The target is a DUF86 domain-containing protein from Alteromonadales.

Target sequence: MSYADTKYVVLYQKNWTEALRTAKRLSSSLQRLASDFPISSASLVSADDDLQDKIDAFRVRFADLQDCIGHKLFRNLLKLEEETPISMVDVLNMMEKRSVLSSPQQWKLLREVRNAFSHDYPESEHERSEALNLAWQHADQLLVILVNLQHYVHSIGIELEGDINALIKA

Starting minibinder sequence: SEDDEILLRNLLTVFVKRNLTVDELLKVAGHVLRQEAAAAAGDDGDDDADNVPFSAYSPSDQAFLRRVRAEAEKLQAQ

Folding the sequences together gives this model.
């Protein structure tokens, strides 16, 4: 029995538990903001501290989960399977072939949304509200990607601690 | 920590399922600790480094590795 593949399996399992913890936090933000979204620019300008705190948490949790999926889960899954992608386009095509992504465009849209949060200065409050509403509209896709990752990884015989489906239904 | 408990469970599960030696299990655990440390520093970890001496790990990582050994040896005694 060789341990060589085992180190990548255990690393992926550790990345998975981090992703689930982050997904639980994002799902909580989606529930807590359900009555506030879609948000107008006027509502955003007049938002009290409690709403601003909830919005800030949502932005961070969206970015954290996407970063964990893209930088850790996608890349370490491909290492585990001994793939050598040569570009981000190659990574996304490999995720599509595994039915983790519906298309590379699914991920590219999520990256555009995440990058909109990273602007040091939005041009206007209207641009802020548009970026937030787009993130709100598409945040569920990060959770769906985790469901698809769980399904794929189980199909190749890797056990994971925690079940994303149980987390989503809560 | 909760993360350490989860990692320990995963390590002991693969130890049994894949019939690793205690030495092999410790190399797996060391790899994961090194990759997590490299990620925190913004670096790529060395995938092929199997001969990292115990003294190169932080005190907390050393304590974790000692715990992994102890738990694996308990399972072998059963």
């Amino acid at each position: 029995m060789s341990y060589a593949d085992t180190k990548y399996v255990v690393l992926y399992q550790k990345n998975w538990t981090e992703a689930l913890r982050t997904a639980k936090r994002l799902s909580s933000s989606l529930q807590r903001l359900a009555s506030d979204f879609p948000i107008s620019s006027a509502s955003l300008v007049s938002a009290d501290d409690d709403l601003q705190d909830k919005i800030d948490a949502f932005r961070v949790r969206f970015a954290d989960l996407q970063d964990c999926i893209g930088h850790k889960l996608f890349r370490n899954l491909l290492k585990l399977e001994e793939e050598t992608p040569i570009s981000m386009v190659d990574v996304l095509n490999m995720m599509e072939k595994r039915s983790v992504l519906s298309s590379p465009q699914q991920w590219k849209l999520l990256r555009e949304v995440r990058n909109a949060f990273s602007h040091d200065y939005p041009e206007s409050e209207h641009e802020r509200s548009e970026a937030l509403n787009l993130a709100w509209q598409h945040a569920d896709q990060l959770l769906v990607i985790l469901v698809n990752l769980q399904h794929y990884v189980h199909s190749i015989g890797i056990e994971l601690e925690g079940d994303i489906n149980a987390l989503i239904k809560a | 920590s909760e993360d350490d408990e989860i990692l320990l469970r995963n390590l002991l599960t693969v130890f049994v399922k894949r019939n690793l030696t205690v030495d092999e299990l410790l190399k797996v655990a060391g790899h994961v600790l090194r990759q997590e440390a490299a990620a925190a520093a913004g670096d790529d970890g060395d995938d092929d480094a199997d001969n990292v001496p115990f003294s190169a790990y932080s005190p907390s990582d050393q304590a974790f590795l000692r715990r992994v050994r102890a738990e694996a040896e308990k399972l072998q005694a059963q």

All structures and binding outcomes here were computed, not measured.

## Design 1: N10T

In the binder's first helix, N10 rested against target Q13. With N10T applied, binding was predicted to strengthen, and the change was kept. T10 touched both Q13 and V10 of the target, suggesting that threonine's methyl group suited the nonpolar valine. Contacts also shifted elsewhere, including a new salt bridge from binder E2 to target R21.

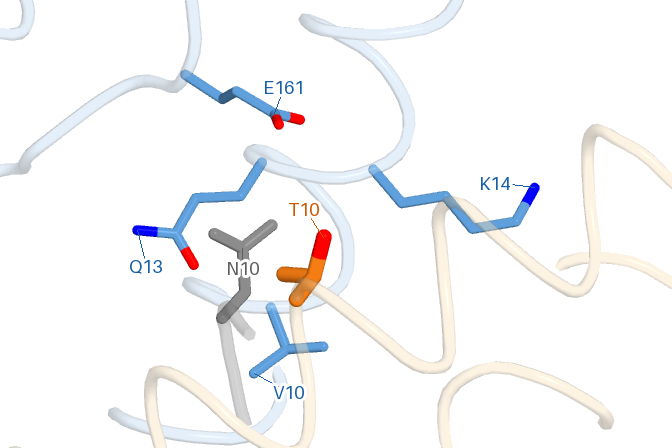
N10T beside target V10, Q13 and K14, with the old side chain gray, the new one orange and target residues blue. In every panel, a dashed line is a polar contact in that particular model; the discussion ignores those that don't recur across predictions.

## Design 2: E36D

In the second helix, binder E36 touched target L11, formed a salt bridge with K14 and hydrogen-bonded to N15, close to the like-charged E18. Carrying E36D, the binder was predicted to bind less readily, and the change was dropped. D36 retained the salt bridge and the acidic neighbor but lost L11 and N15, probably through its shorter reach. The bridge from binder E2 to target R21 also disappeared.

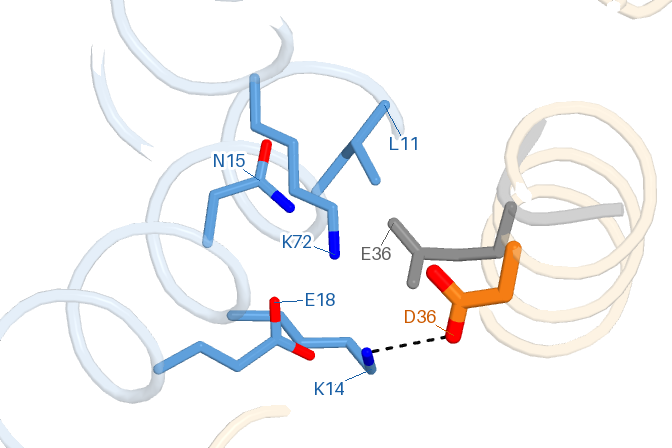
E36D beside target L11, K14, N15 and E18.

## Design 3: V32Y

Binder V32, in the second helix, lay against target V10 and L11. V32Y rendered predicted binding far weaker and was discarded. No reliable bound arrangement emerged, so contacts could not explain the loss, though a tyrosine ring may have been too bulky here.

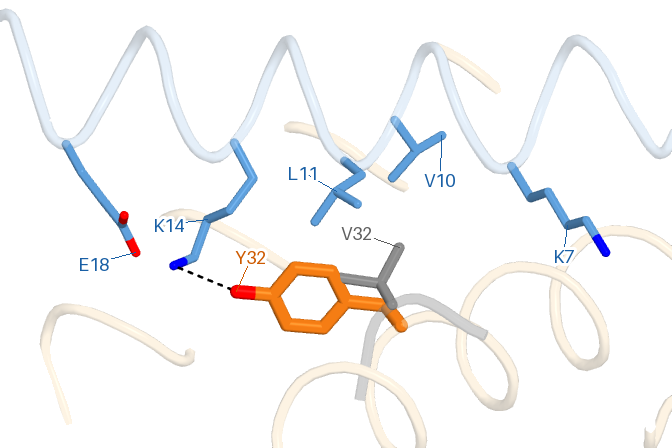
V32Y beside target V10, L11 and K14.

## Design 4: E36W

E36W put a large aromatic group in place of the binder glutamate that reached target L11, K14 and N15. On this prediction, it would make binding much weaker, so glutamate stayed. The complex could not be placed with confidence. Added bulk and loss of the charge facing target K14 were both plausible causes.

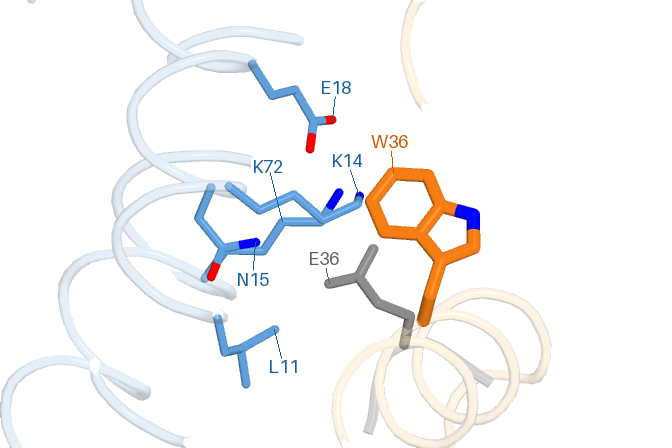
E36W beside target L11, K14, N15 and E18.

## Design 5: D3E+I6L+E24I

In the first helix, binder D3 paired with target R21 near the acidic E18, and binder I6 lay against target K14 and T17. In the second, binder E24 grazed target Y3. D3E+I6L+E24I was predicted to bind far more loosely than the best design so far and was set aside.

Binder I24 settled against target Y3, but E3 hardly reached target R21, and L6 kept only target T17. A poorer fit along the first helix may have outweighed the gain, though no single change could be blamed.

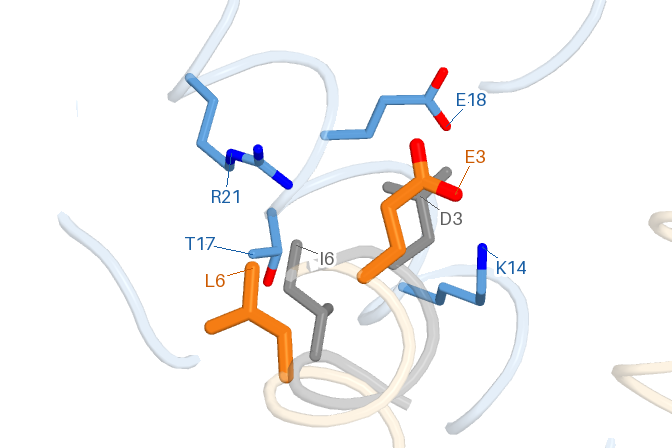
D3E+I6L beside target K14, T17, E18 and R21.

## Design 6: D3S+V28T+E36D

Binder D3 and E36 both sat near target E18 while pairing with R21 and K14, respectively. Binder V28, in the second helix, touched target Y3, T6, K7 and V10. When D3S+V28T+E36D was applied, binding was expected to strengthen, and all three changes joined N10T.

S3 hydrogen-bonded to target K14 and E18, T28 retained target K7 and V10, and D36 kept its salt bridge. Neither position 3 nor 36 now held an acid close to target E18, so reduced repulsion was a plausible explanation. E36D had been unfavorable alone, yet could belong to a favorable combination.

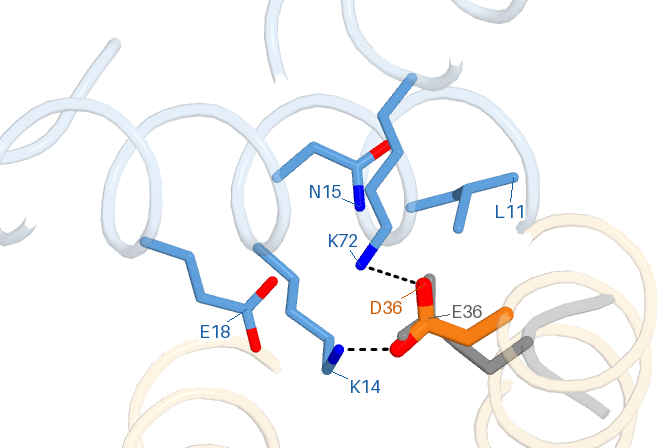
E36D beside target L11, K14, N15 and E18.

## Design 7: S3K+R18W+D44Q

Binder S3 hydrogen-bonded to target K14 and E18. Binder R18, late in the first helix, touched target Y3 and hydrogen-bonded to T6, while D44 in the binder's loop brushed target K79. With S3K+R18W+D44Q, the binder was predicted to bind much less readily, and the set was rejected. The model gave no dependable complex. Lysine near target K14 or lost hydrogen bonds might have contributed.

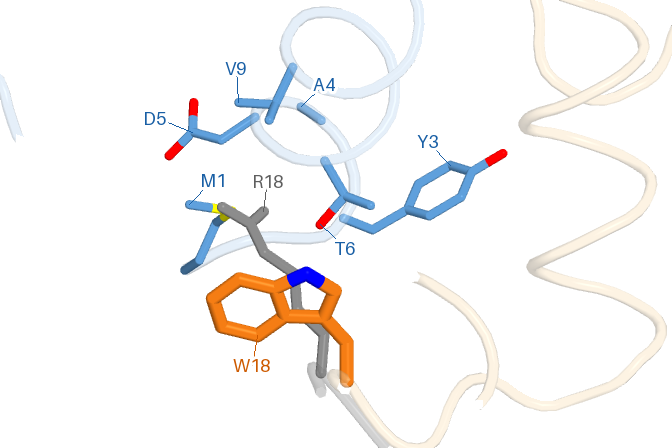
R18W beside target Y3, A4 and T6.

## Design 8: I6Y+H31M+D36Y

Binder I6 touched target K14, T17 and E18. On the binder's second helix, H31 met target K7 and Y8, and D36 paired with target K14. I6Y+H31M+D36Y left modelled binding far weaker and was not kept. The binder's placement was uncertain, but two new rings near target K14, one replacing its charge partner, may have crowded the interface.

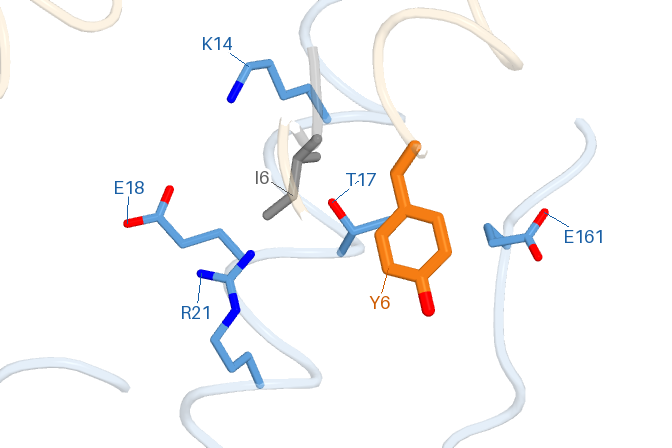
I6Y beside target K14, T17, E18 and R21.

## Design 9: R9N+V32N+D36W

Binder R9, in the first helix, and D36 formed salt bridges with target E161 and K14, respectively, while binder V32 covered target V10 and L11. By this prediction, R9N+V32N+D36W would weaken binding greatly, so it was dropped. No trustworthy contacts were available. The set removed two charges and made a nonpolar contact residue polar, any of which could have hurt.

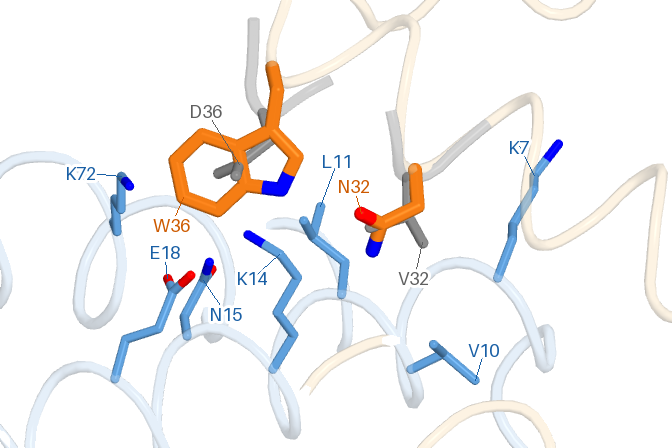
V32N+D36W overlaid on the earlier design's pose, beside target V10, L11, K14 and N15.

## Design 10: H31F

Binder H31 leaned on target K7 and Y8. H31F came out as probably tighter than the best design so far in the prediction, and was carried forward. F31 kept both contacts and added target L11, while binder L20 gained target T6. The more hydrophobic ring likely suited a surface made of leucine, tyrosine and the carbon stem of lysine.

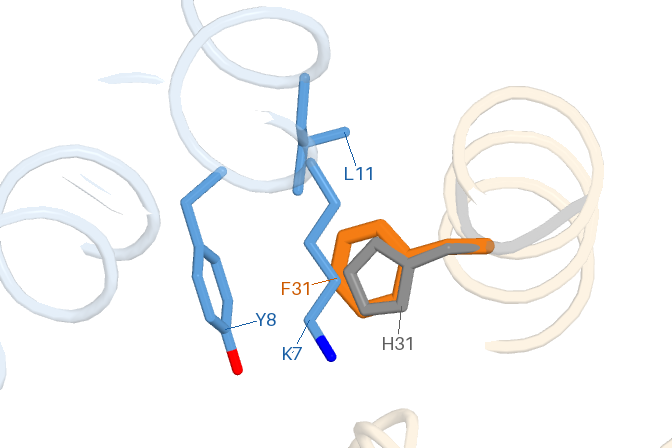
H31F beside target K7, Y8 and L11.

## Design 11: E2I

At the start of the first helix, binder E2 lay against target R21 and formed a salt bridge with it. With E2I applied, binding was expected to stay about the same, and E2 was retained. I2 still touched the arginine without pairing with its charge, suggesting that this bridge added little.

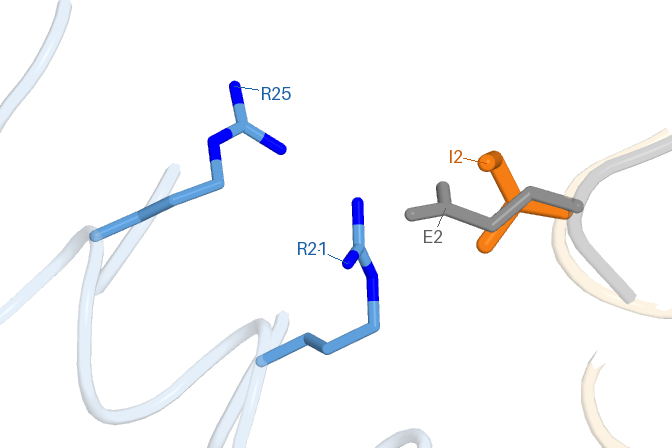
E2I beside target R21 and R25.

## Design 12: D36L

Binder D36 formed a salt bridge with target K14. Bearing D36L, the binder was predicted to bind far less readily, so aspartate stayed. L36 touched the lysine but could not balance its charge, which likely explained much of the loss. Binder V32 also lost target K14, and binder D47 lost its hydrogen bond to target Y8.

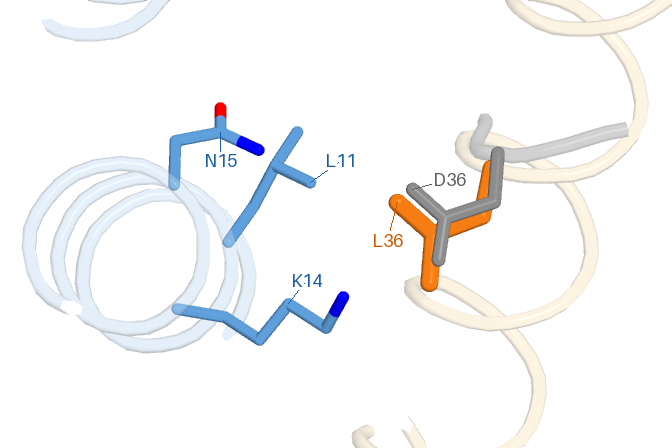
D36L beside target L11, K14 and N15.

## Design 13: L7H

Binder L7, in the first helix, rested on target K14. L7H rendered predicted binding neither clearly stronger nor weaker, and was not adopted. H7 made the same contact, so leucine itself did not appear essential.

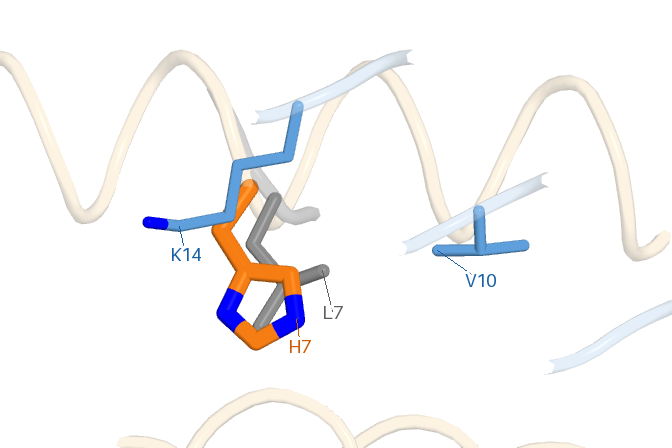
L7H beside target V10 and K14.

## Design 14: T28V

Binder T28 touched target K7 and V10, and T28V restored the starting residue. On this prediction, it would make little difference to binding, and T28 remained. V28 kept both contacts and added target Y3, while binder L20 lost target T6. These similarly shaped side chains seemed interchangeable, pointing indirectly to D3S, alone or with E36D, as the source of the gain in design 6.

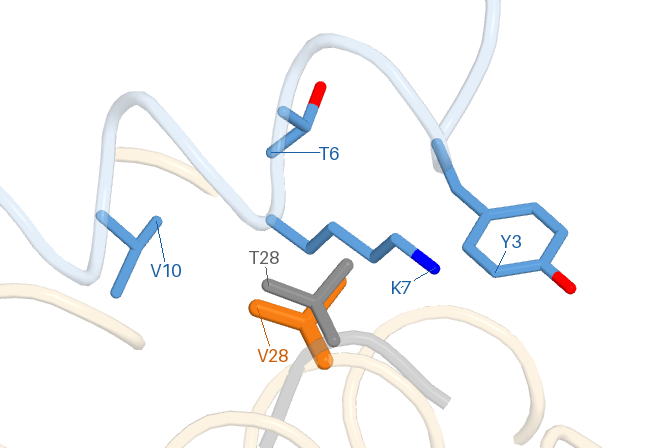
T28V beside target Y3, T6, K7 and V10.

## Design 15: E2S

E2S put a small polar residue in place of the binder glutamate paired with target R21. Its predicted binding was about level with the best design so far, which stayed unchanged. S2 hydrogen-bonded to the same arginine, again suggesting that charge was optional here.

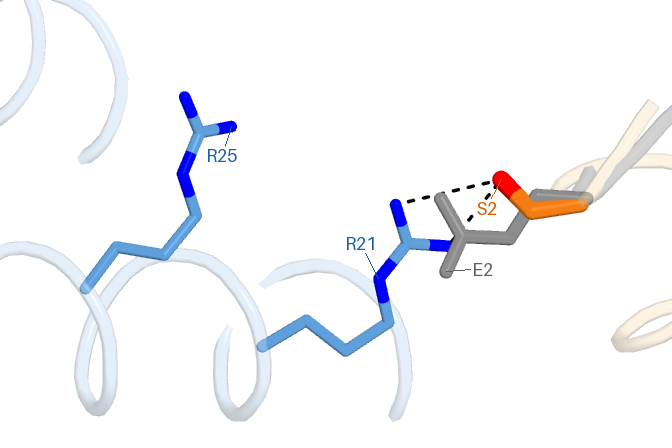
E2S beside target R21 and R25.

## Design 16: I6R

Binder I6 nestled among target K14, T17, E18 and R21. When I6R was applied, computed binding weakened sharply, and the change was rejected. R6 touched only the like-charged target R21, and binder S3 lost both hydrogen bonds. Repulsion and poorer packing probably disturbed this end of the helix.

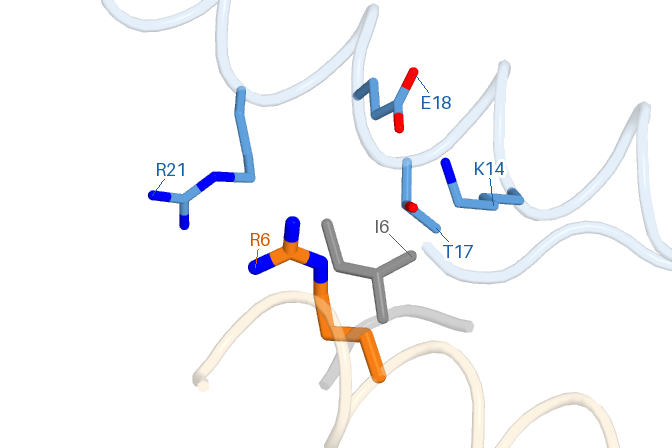
I6R beside target K14, T17, E18 and R21.

## Design 17: L11Y

The binder's own L11, midway along the first helix, touched target V10. With L11Y, the binder was predicted to bind much less readily, so leucine stayed. Y11 still met target V10, but binder S3 lost its hydrogen bonds and binder I6 lost target K14. The larger ring may have nudged the helix out of position.

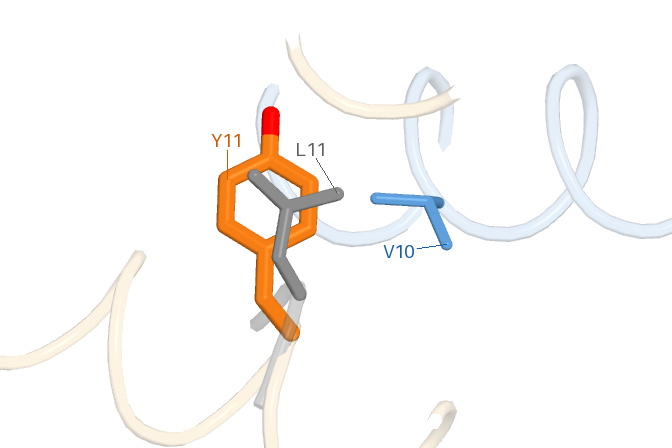
L11Y beside target V10.

## Design 18: T28V+F31V+V32Y

Together, binder T28, F31 and V32 covered target K7, Y8, V10, L11 and K14. T28V+F31V+V32Y rendered predicted binding far weaker and was discarded. No reliable complex was found. Since T28V alone had been neutral and V32Y had been very unfavorable earlier, the tyrosine was the leading suspect, though removing the F31 ring may also have mattered.

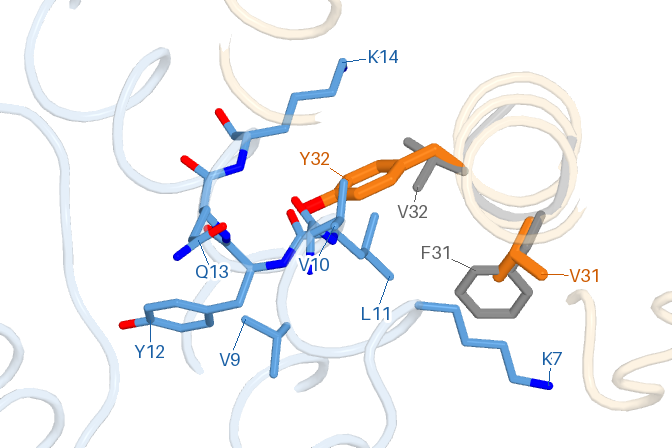
F31V+V32Y overlaid on the earlier design's pose, beside target K7, V10, L11 and K14.

## What the predictions favored

The best design overall was design 10, carrying D3S+N10T+V28T+H31F+E36D. It had a confidently modelled interface and was predicted to bind far better than the starting binder.

Final sequence: SESDEILLRTLLTVFVKRNLTVDELLKTAGFVLRQDAAAAAGDDGDDDADNVPFSAYSPSDQAFLRRVRAEAEKLQAQ

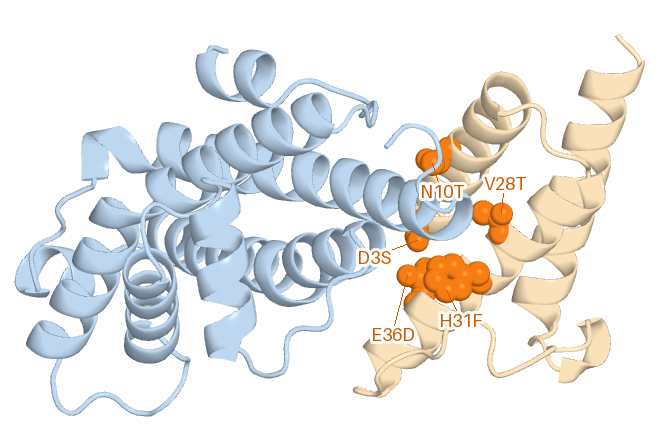
The final complex, with the target pale blue, the binder pale orange and side chains that differ from the start as orange spheres.

The predictions favored a close, largely nonpolar fit around target V10 and L11. On the binder, this meant threonine at 10, leucine at 11, threonine or valine at 28, phenylalanine at 31 and valine at 32. Around target K14 and E18, they favored isoleucine at binder position 6, an acid at 36 and probably a small, neutral hydrogen-bonding residue at 3. Binder positions 2 and 7 tolerated the substitutions tried. Binder R9, K17 and D44 paired with target E161, E159 and K79, respectively, and binder R18 hydrogen-bonded to target A4 and T6, but none was tested alone.

The predictions argued against tyrosine at binder positions 11 and 32, arginine at 6, and hydrophobic replacements for the acid at 36. A new aromatic side chain helped only at 31, where a ring already fitted.